The starting design is a nanobody (VHH) paired with a DivIVA domain-containing protein from a Candidatus Moranbacteria bacterium. The model finds no convincing way to seat it on the target, so there are no reliable contacts to begin from. All structures here are predicted, and every effect on binding is a judgement from the modelled interface, not a measurement.

Target sequence: MMTYDIDPNRSFEQNIFFEVKRRAHEQGVTDLNEYLDLVTEVIAEKLDDGVLTKHDDLTQLRSDLEHRFSELGDVTDEY

Starting nanobody: EVQLLESGGGLVQPGGSLRLSCAASGRTDSIFSMGWFRQAPGKGREFVATIRLDSGSTYYGDSVKGRFTISRDNSKNTAYLQMNSLRAEDTAVYYCAASIFDSPYPIRERDYAYWGQGTQVTVSS

The two are predicted to dock like this:
């Protein structure tokens, strides 16, 4: 049973993490501070695009994405 | 998206005062805090001050505490930085910034998603 995309917040987190990971790979980001800057940048872009709104818990989203820094080395997580 | 426009920079003598303004436009309802950072030549960006827009709660960097006051006028979507007792070491480009995160103490550059263009403050005899 596939359970991803059942929770809209989890769907946003996965989509945003995938985009952050892709950008980090393209830019050669391996430093935590650079990764955190990229997370903030992507969240702001999704807010500008209307994908995220002020009603989303952006602080929790940032925290969850910060926790996933260690996953940047795993290129097989691309789906 | 949010645009930030700084004004009020200039040349001032040591001991003088200057007031910076930062007007926010666009989707300003997404902003929790507005703040100021500064960058002197050859140095990294330094946190100066921040204010929560909902409560008016403020926090200051150690180097400016007691000399600078941040305030806001929510009806104008504007933050102000009153700078008193200016010193040569306050010379820098001052950047306004806006945070989209609900955080009580957004003191890091990464806490801020939107940035102004900067305004030059020069403290010189």
């Amino acid at each position: 049973m596939m359970t991803y995309d059942i929770d809209p917040n989890r769907s946003f987190e996965q989509n945003i993490f995938f985009e952050v990971k892709r950008r980090a790979h393209e830019q050669g980001v391996t430093d935590l501070n650079e990764y955190l800057d990229l997370v903030t940048e992507v969240i702001a872009e999704k807010l500008d695009d209307g994908v995220l709104t002020k009603h989303d818990d952006l602080t929790q989203l940032r925290s969850d994405l910060e926790h996933r820094f260690s996953e940047l080395g795993d290129v097989t997580d691309e789906y | 998206e949010v645009q930030l426009l700084e004004s009020g920079g200039g040349l001032v003598q040591p001991g003088g005062s200057l007031r910076l303004s930062c007007a926010a436009s666009g989707r300003t309802d997404s902003i929790f805090s507005m703040g100021w950072f500064r960058q002197a030549p050859g140095k990294g960006r330094e946190f100066v001050a921040t204010i929560r827009l909902d409560s008016g709660s403020t926090y200051y960097g150690d180097s400016v505490k007691g000399r600078f006051t941040i305030s806001r006028d929510n009806s104008k979507n504007t933050a102000y930085l009153q700078m008193n007792s200016l010193r040569a070491e306050d010379t820098a480009v001052y950047y306004c910034a806006a945070s989209i995160f609900d955080s009580p103490y957004p003191i890091r550059e990464r806490d801020y998603a939107y940035w102004g263009q900067g305004t030059q403050v020069t403290v010189s005899s």

Residues are numbered sequentially along each chain, without an antibody numbering scheme. Mutations are always in the nanobody, and each mutant is built on and compared with the baseline, the best design so far.

## Mutant 1: Phe101→Gln

Phe101→Gln, in CDR3, underperforms the starting design in silico. It trades an aromatic ring for a flexible, polar amide. Neither version docks convincingly, so the loss cannot be traced to a contact, and the starting design remains the baseline.

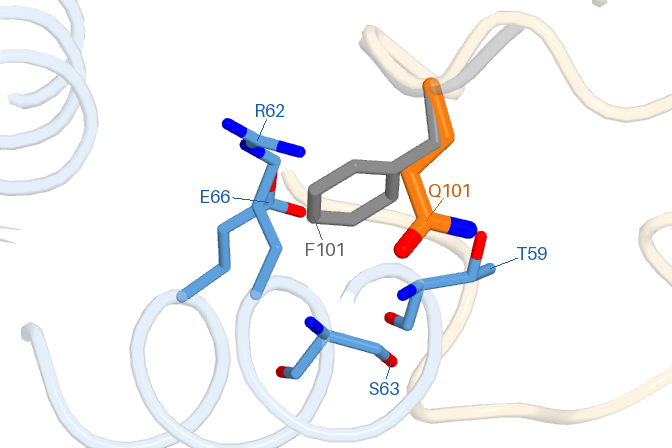
Phe101→Gln near target Thr59, Arg62, Ser63 and Glu66, with the old binder laid onto the new pose (old side chain gray, new orange, target residues blue). Dashes in these pictures mark polar contacts in a single prediction; only those that persist from model to model count as bonds in the text.

## Mutant 2: Asp111→Trp

Predicted affinity decreases with Asp111→Trp. This CDR3 mutation removes a negative charge and adds a bulky ring system. The placement stays uncertain, leaving no way to tell which matters, and the mutation is dropped.

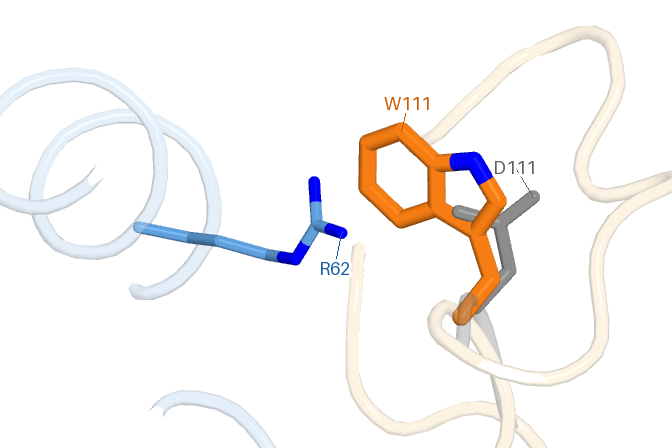
Asp111→Trp with target Arg62.

## Mutant 3: Ile100→Val/Asp111→Tyr

Ile100→Val/Asp111→Tyr gives a predicted loss. One CDR3 side chain shrinks by a carbon, while the acid at 111 again becomes an aromatic. There is no dependable pose to interpret, and neither mutation is kept.

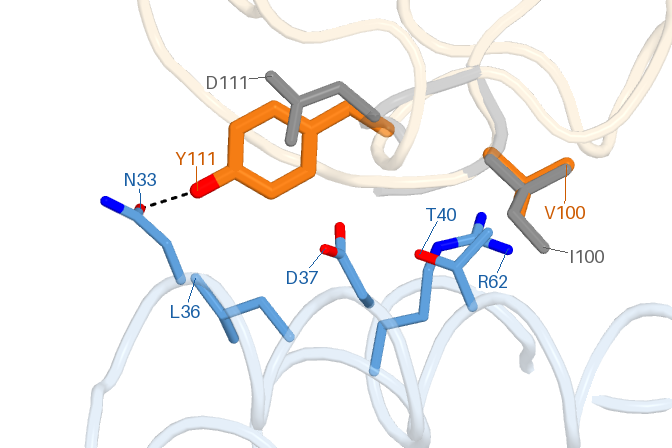
Ile100→Val/Asp111→Tyr with target Asn33, Leu36, Asp37, Thr40 and Arg62, the old binder laid onto the new pose.

## Mutant 4: Phe101→Val

Phe101→Val is predicted to impair binding. Valine keeps the position hydrophobic but is short and branched. Greasiness alone may not be enough here, though that is a weak inference while the nanobody has no settled position. Phe101 stays.

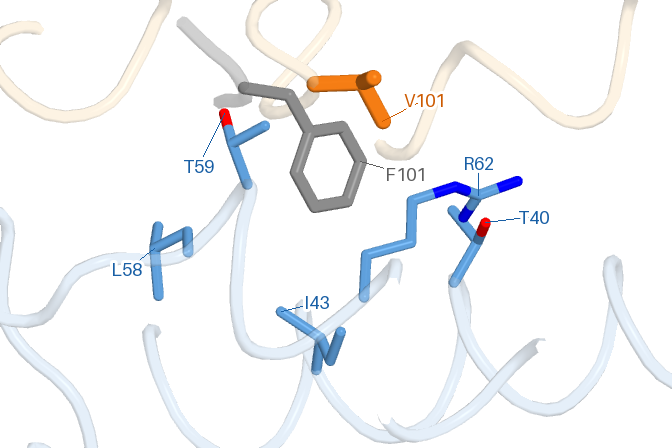
Phe101→Val with target Thr40, Ile43, Leu58, Thr59 and Arg62.

## Mutant 5: Ile100→Phe/Tyr112→Gly

With Ile100→Phe/Tyr112→Gly, predicted affinity is lower. CDR3 gains a ring at one position and loses a whole side chain at another, which may loosen the loop. The complex is still too uncertain to show a cause, and the baseline is unchanged.

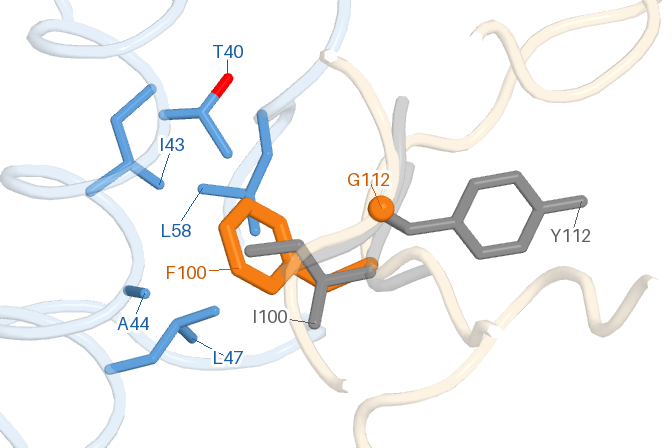
Ile100→Phe/Tyr112→Gly with target Thr40, Ile43, Ala44, Leu47 and Leu58.

## Mutant 6: Phe101→Tyr/Arg110→Pro

Phe101→Tyr/Arg110→Pro produces a large predicted gain and becomes the baseline. The nanobody now settles into a well-defined pose on a mostly helical face of the target. Its Tyr101 lies against target Thr40, Leu58 and Arg62 and hydrogen-bonds to Thr40. Its Pro110 rests on target Asn33, Leu36 and Asp37, with a backbone hydrogen bond to Thr40.

Proline restricts the backbone and offers a compact nonpolar ring, which may suit this helix surface better than a long, charged arginine. The tyrosine adds a polar link. This mutant alone cannot divide the credit between them.

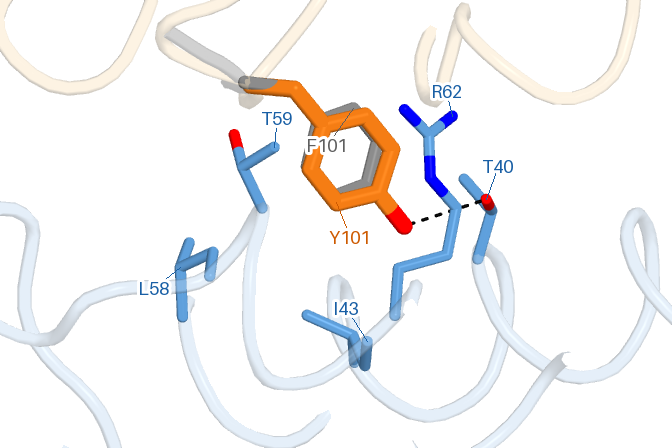
Phe101→Tyr with target Thr40, Ile43, Leu58, Thr59 and Arg62.

## Mutant 7: Asp29→Arg/Tyr112→Leu

Predicted affinity decreases sharply with Asp29→Arg/Tyr112→Leu, and the pose becomes unreliable. In the baseline, Asp29 of CDR1 forms a salt bridge with Lys54 in a target loop, so arginine would put like charges together. Tyr112 only grazes target Thr40, but it might help support CDR3. Either mutation could be responsible, and both are discarded.

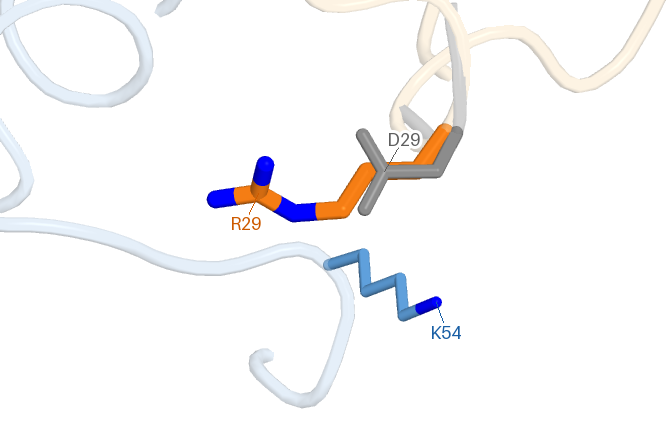
Asp29→Arg with target Lys54, the mutant laid onto the baseline's pose.

## Mutant 8: Tyr101→Phe

Tyr101→Phe leaves predicted affinity essentially unchanged, so the baseline keeps tyrosine. The hydrogen bond to target Thr40 disappears with the hydroxyl. The ring still meets target Thr40, Leu58 and Arg62 and now reaches Ile43, while the nanobody's Ile100 loses its own contact with Ile43.

This mutant differs from the starting design only by Arg110→Pro. The proline is therefore enough to account for the large predicted gain in mutant 6, and the hydroxyl is dispensable.

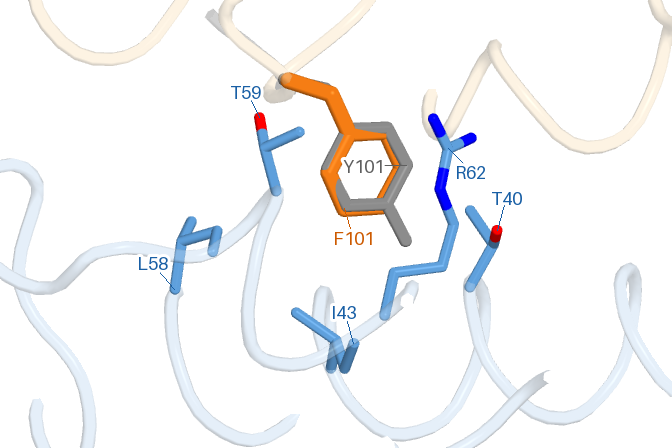
Tyr101→Phe with target Thr40, Ile43, Leu58, Thr59 and Arg62.

## Mutant 9: Tyr101→His/Ser103→Tyr

Tyr101→His/Ser103→Tyr underperforms by a wide margin in silico and no longer docks convincingly. Histidine is smaller and more polar than tyrosine and may cover target Thr40, Leu58 and Arg62 poorly. At CDR3 position 103, a large ring replaces a serine that only brushes target Thr59 and Arg62. The two effects cannot be separated, and neither mutation carries forward.

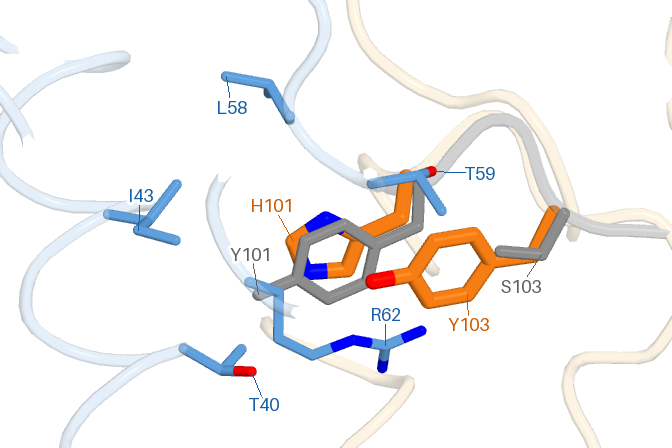
Tyr101→His/Ser103→Tyr with target Thr40, Ile43, Leu58, Thr59 and Arg62, the mutant laid onto the baseline's pose.

## Mutant 10: Tyr101→Ile

Tyr101→Ile brings a large predicted loss and is set aside. This mutation alone is enough to unsettle the pose. Since phenylalanine is tolerated, the missing hydrogen bond is an unlikely cause. More plausibly, a branched aliphatic side chain cannot span target Thr40, Leu58 and Arg62 as a flat ring does, which also fits the earlier valine result.

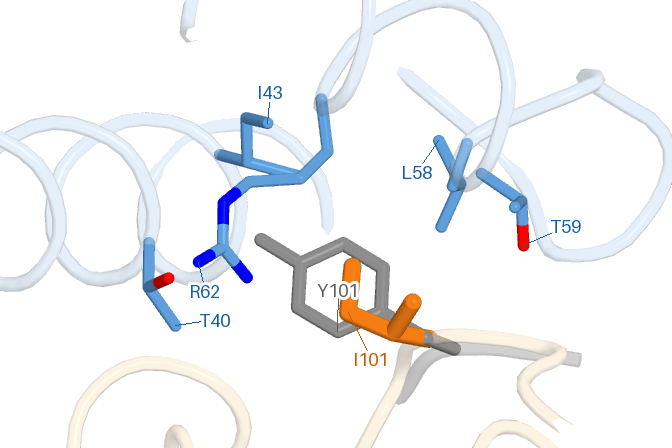
Tyr101→Ile with target Thr40, Ile43, Leu58, Thr59 and Arg62.

## Mutant 11: Ser30→Met/Ala113→Asn

For Ser30→Met/Ala113→Asn, predicted affinity is much lower, and the model cannot place the nanobody with confidence. In the baseline, Ser30 of CDR1 has no consistent contact with the target, and Ala113 of CDR3 only skims target Thr40 and Ala44. Such light contacts do not explain the drop, although asparagine might crowd the helix. Both original residues stay.

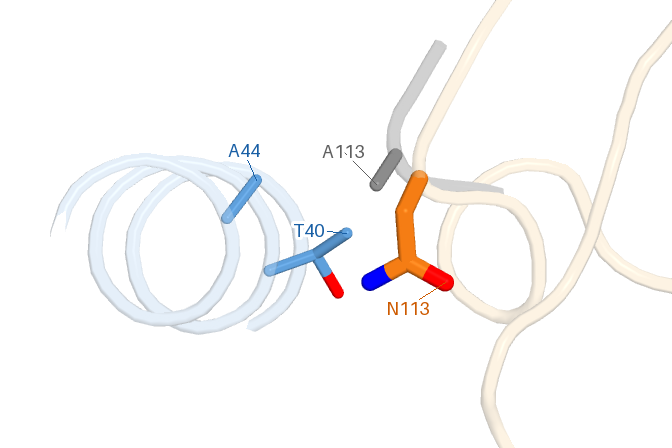
Ala113→Asn with target Thr40 and Ala44.

## Mutant 12: Ile100→Tyr/Tyr101→Met

Ile100→Tyr/Tyr101→Met is predicted to impair binding severely, with no trustworthy pose left. The baseline's Ile100 nestles against a hydrophobic patch of target Ile43, Leu47 and Leu58, where tyrosine may be too bulky or too polar. Methionine also removes the ring at 101. The damage cannot be assigned to either one, and the baseline stands.

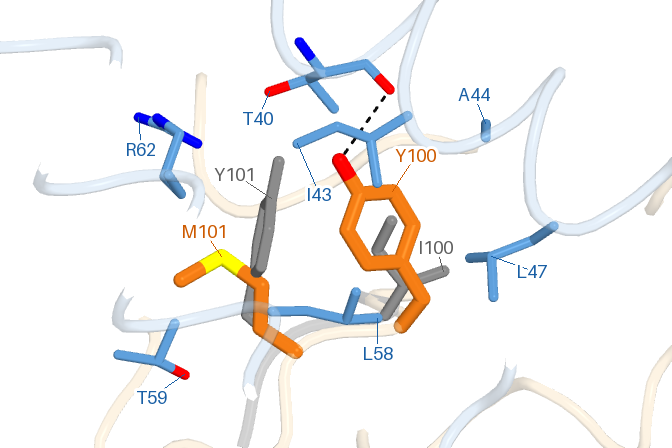
Ile100→Tyr/Tyr101→Met with target Thr40, Ile43, Ala44, Leu47, Leu58, Thr59 and Arg62.

## Mutant 13: Ser103→Gly

Ser103→Gly underperforms in silico and is not retained. Serine lightly touches target Thr59 and Arg62, whereas glycine keeps only a faint contact with Thr59. The lost surface is small, so extra flexibility in CDR3 may contribute too.

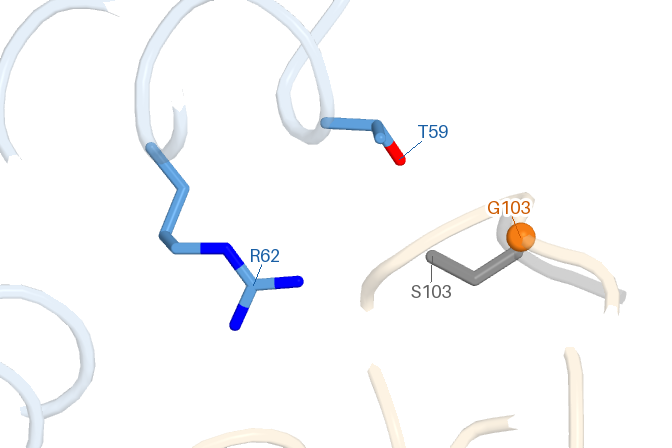
Ser103→Gly with target Thr59 and Arg62.

## Mutant 14: Ser103→Phe

Predicted affinity increases with Ser103→Phe, making this the new baseline. The serine's glancing contacts with target Thr59 and Arg62 become solid packing. A ring can lie against a threonine methyl and along an arginine side chain, which probably explains the benefit.

Elsewhere, the nanobody's Asp29 now also packs against target Lys54, and its Pro110 gains a backbone hydrogen bond to target Arg62, while its Ile100 slips off target Ile43. The result suggests that bulk at 103 is not in itself the problem in mutant 9, though tyrosine there is never tested alone.

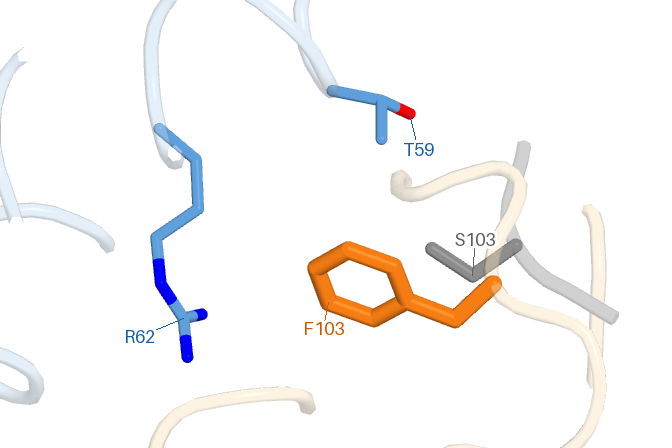
Ser103→Phe with target Thr59 and Arg62.

## Mutant 15: Tyr114→Phe

Tyr114→Phe, at the end of CDR3, gives a predicted loss. Tyrosine hydrogen-bonds to target Asp48, while phenylalanine can only rest against target Ala44. A carboxylate is a strong acceptor, and the nonpolar contact apparently does not make up for leaving it without this donor. Tyr114 is kept.

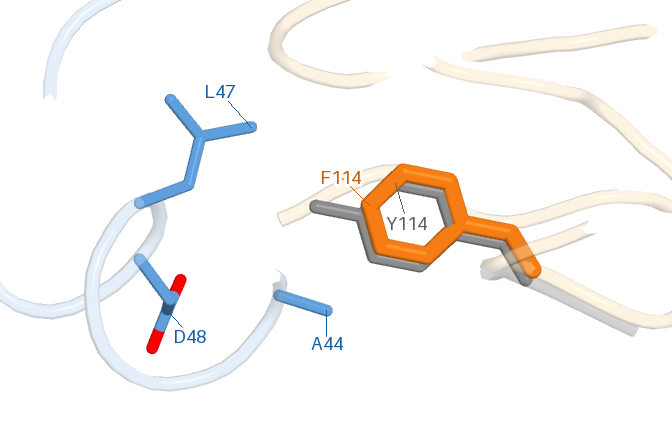
Tyr114→Phe with target Ala44, Leu47 and Asp48.

## Mutant 16: Tyr101→Phe

Tyr101→Phe, now made alongside Phe103, outperforms the baseline in silico and is carried forward. As in mutant 8, the ring gives up the hydrogen bond to target Thr40, keeps its packing with Thr40, Leu58 and Arg62, and adds Ile43.

One difference is that the nanobody's Ile100 has already left target Ile43, so the ring's new contact may be a net addition instead of an exchange. A mutation that is neutral in one background can be favorable in another.

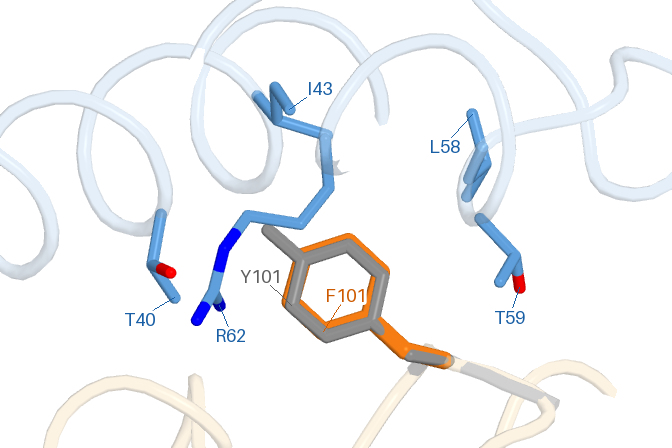
Tyr101→Phe in the Phe103 background, with target Thr40, Ile43, Leu58, Thr59 and Arg62.

## What the target wants

Mutant 16 is the best design overall, with a confidently modelled interface and a predicted affinity far higher than at the start. Its only net mutations are Ser103→Phe/Arg110→Pro.

Final nanobody: EVQLLESGGGLVQPGGSLRLSCAASGRTDSIFSMGWFRQAPGKGREFVATIRLDSGSTYYGDSVKGRFTISRDNSKNTAYLQMNSLRAEDTAVYYCAASIFDFPYPIREPDYAYWGQGTQVTVSS

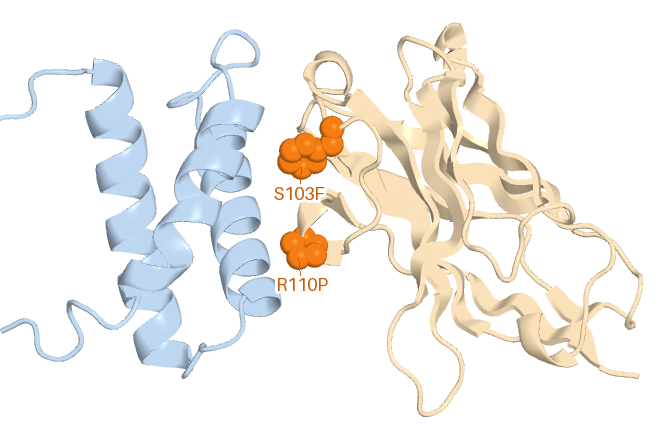
The whole final complex, with the target pale blue, the nanobody pale orange and the side chains that differ from the start as orange spheres.

The predictions favor a CDR3 that lays nonpolar side chains across the target's helices. Proline at 110, against target Asn33, Leu36 and Asp37, makes the largest difference, and its backbone hydrogen-bonds to target Thr40 and Arg62. Position 101 favors a six-membered aromatic ring over target Thr40, Ile43, Leu58 and Arg62, with phenylalanine preferred once 103 is also phenylalanine. That second ring covers target Thr59 and Arg62. Ile100 sits on target Leu47 and Leu58, and no mutant replacing it helps, though it is never changed alone.

Polar contacts surround this core. The clearest preference is for the Tyr114 hydroxyl facing target Asp48. The nanobody's Asp29 forms a salt bridge with target Lys54, its Asp111 with target Arg62, and its Arg108 with target Glu66, despite lying near the like-charged Arg62. The modelled interface also has hydrogen bonds from the nanobody's Arg27 to the backbone of target Leu47, and from the backbones of its Glu1 and Asp102 to target Asp48 and Thr59, respectively, none of them probed by mutation.

The predictions argue against aliphatic or small polar side chains at 101, glycine at 103 and removal of the hydroxyl at 114. They also suggest caution over reversing the charge at 29, replacing the acid at 111, or altering the lightly contacting 112 and 113, although that evidence comes from paired mutations or uncertain poses.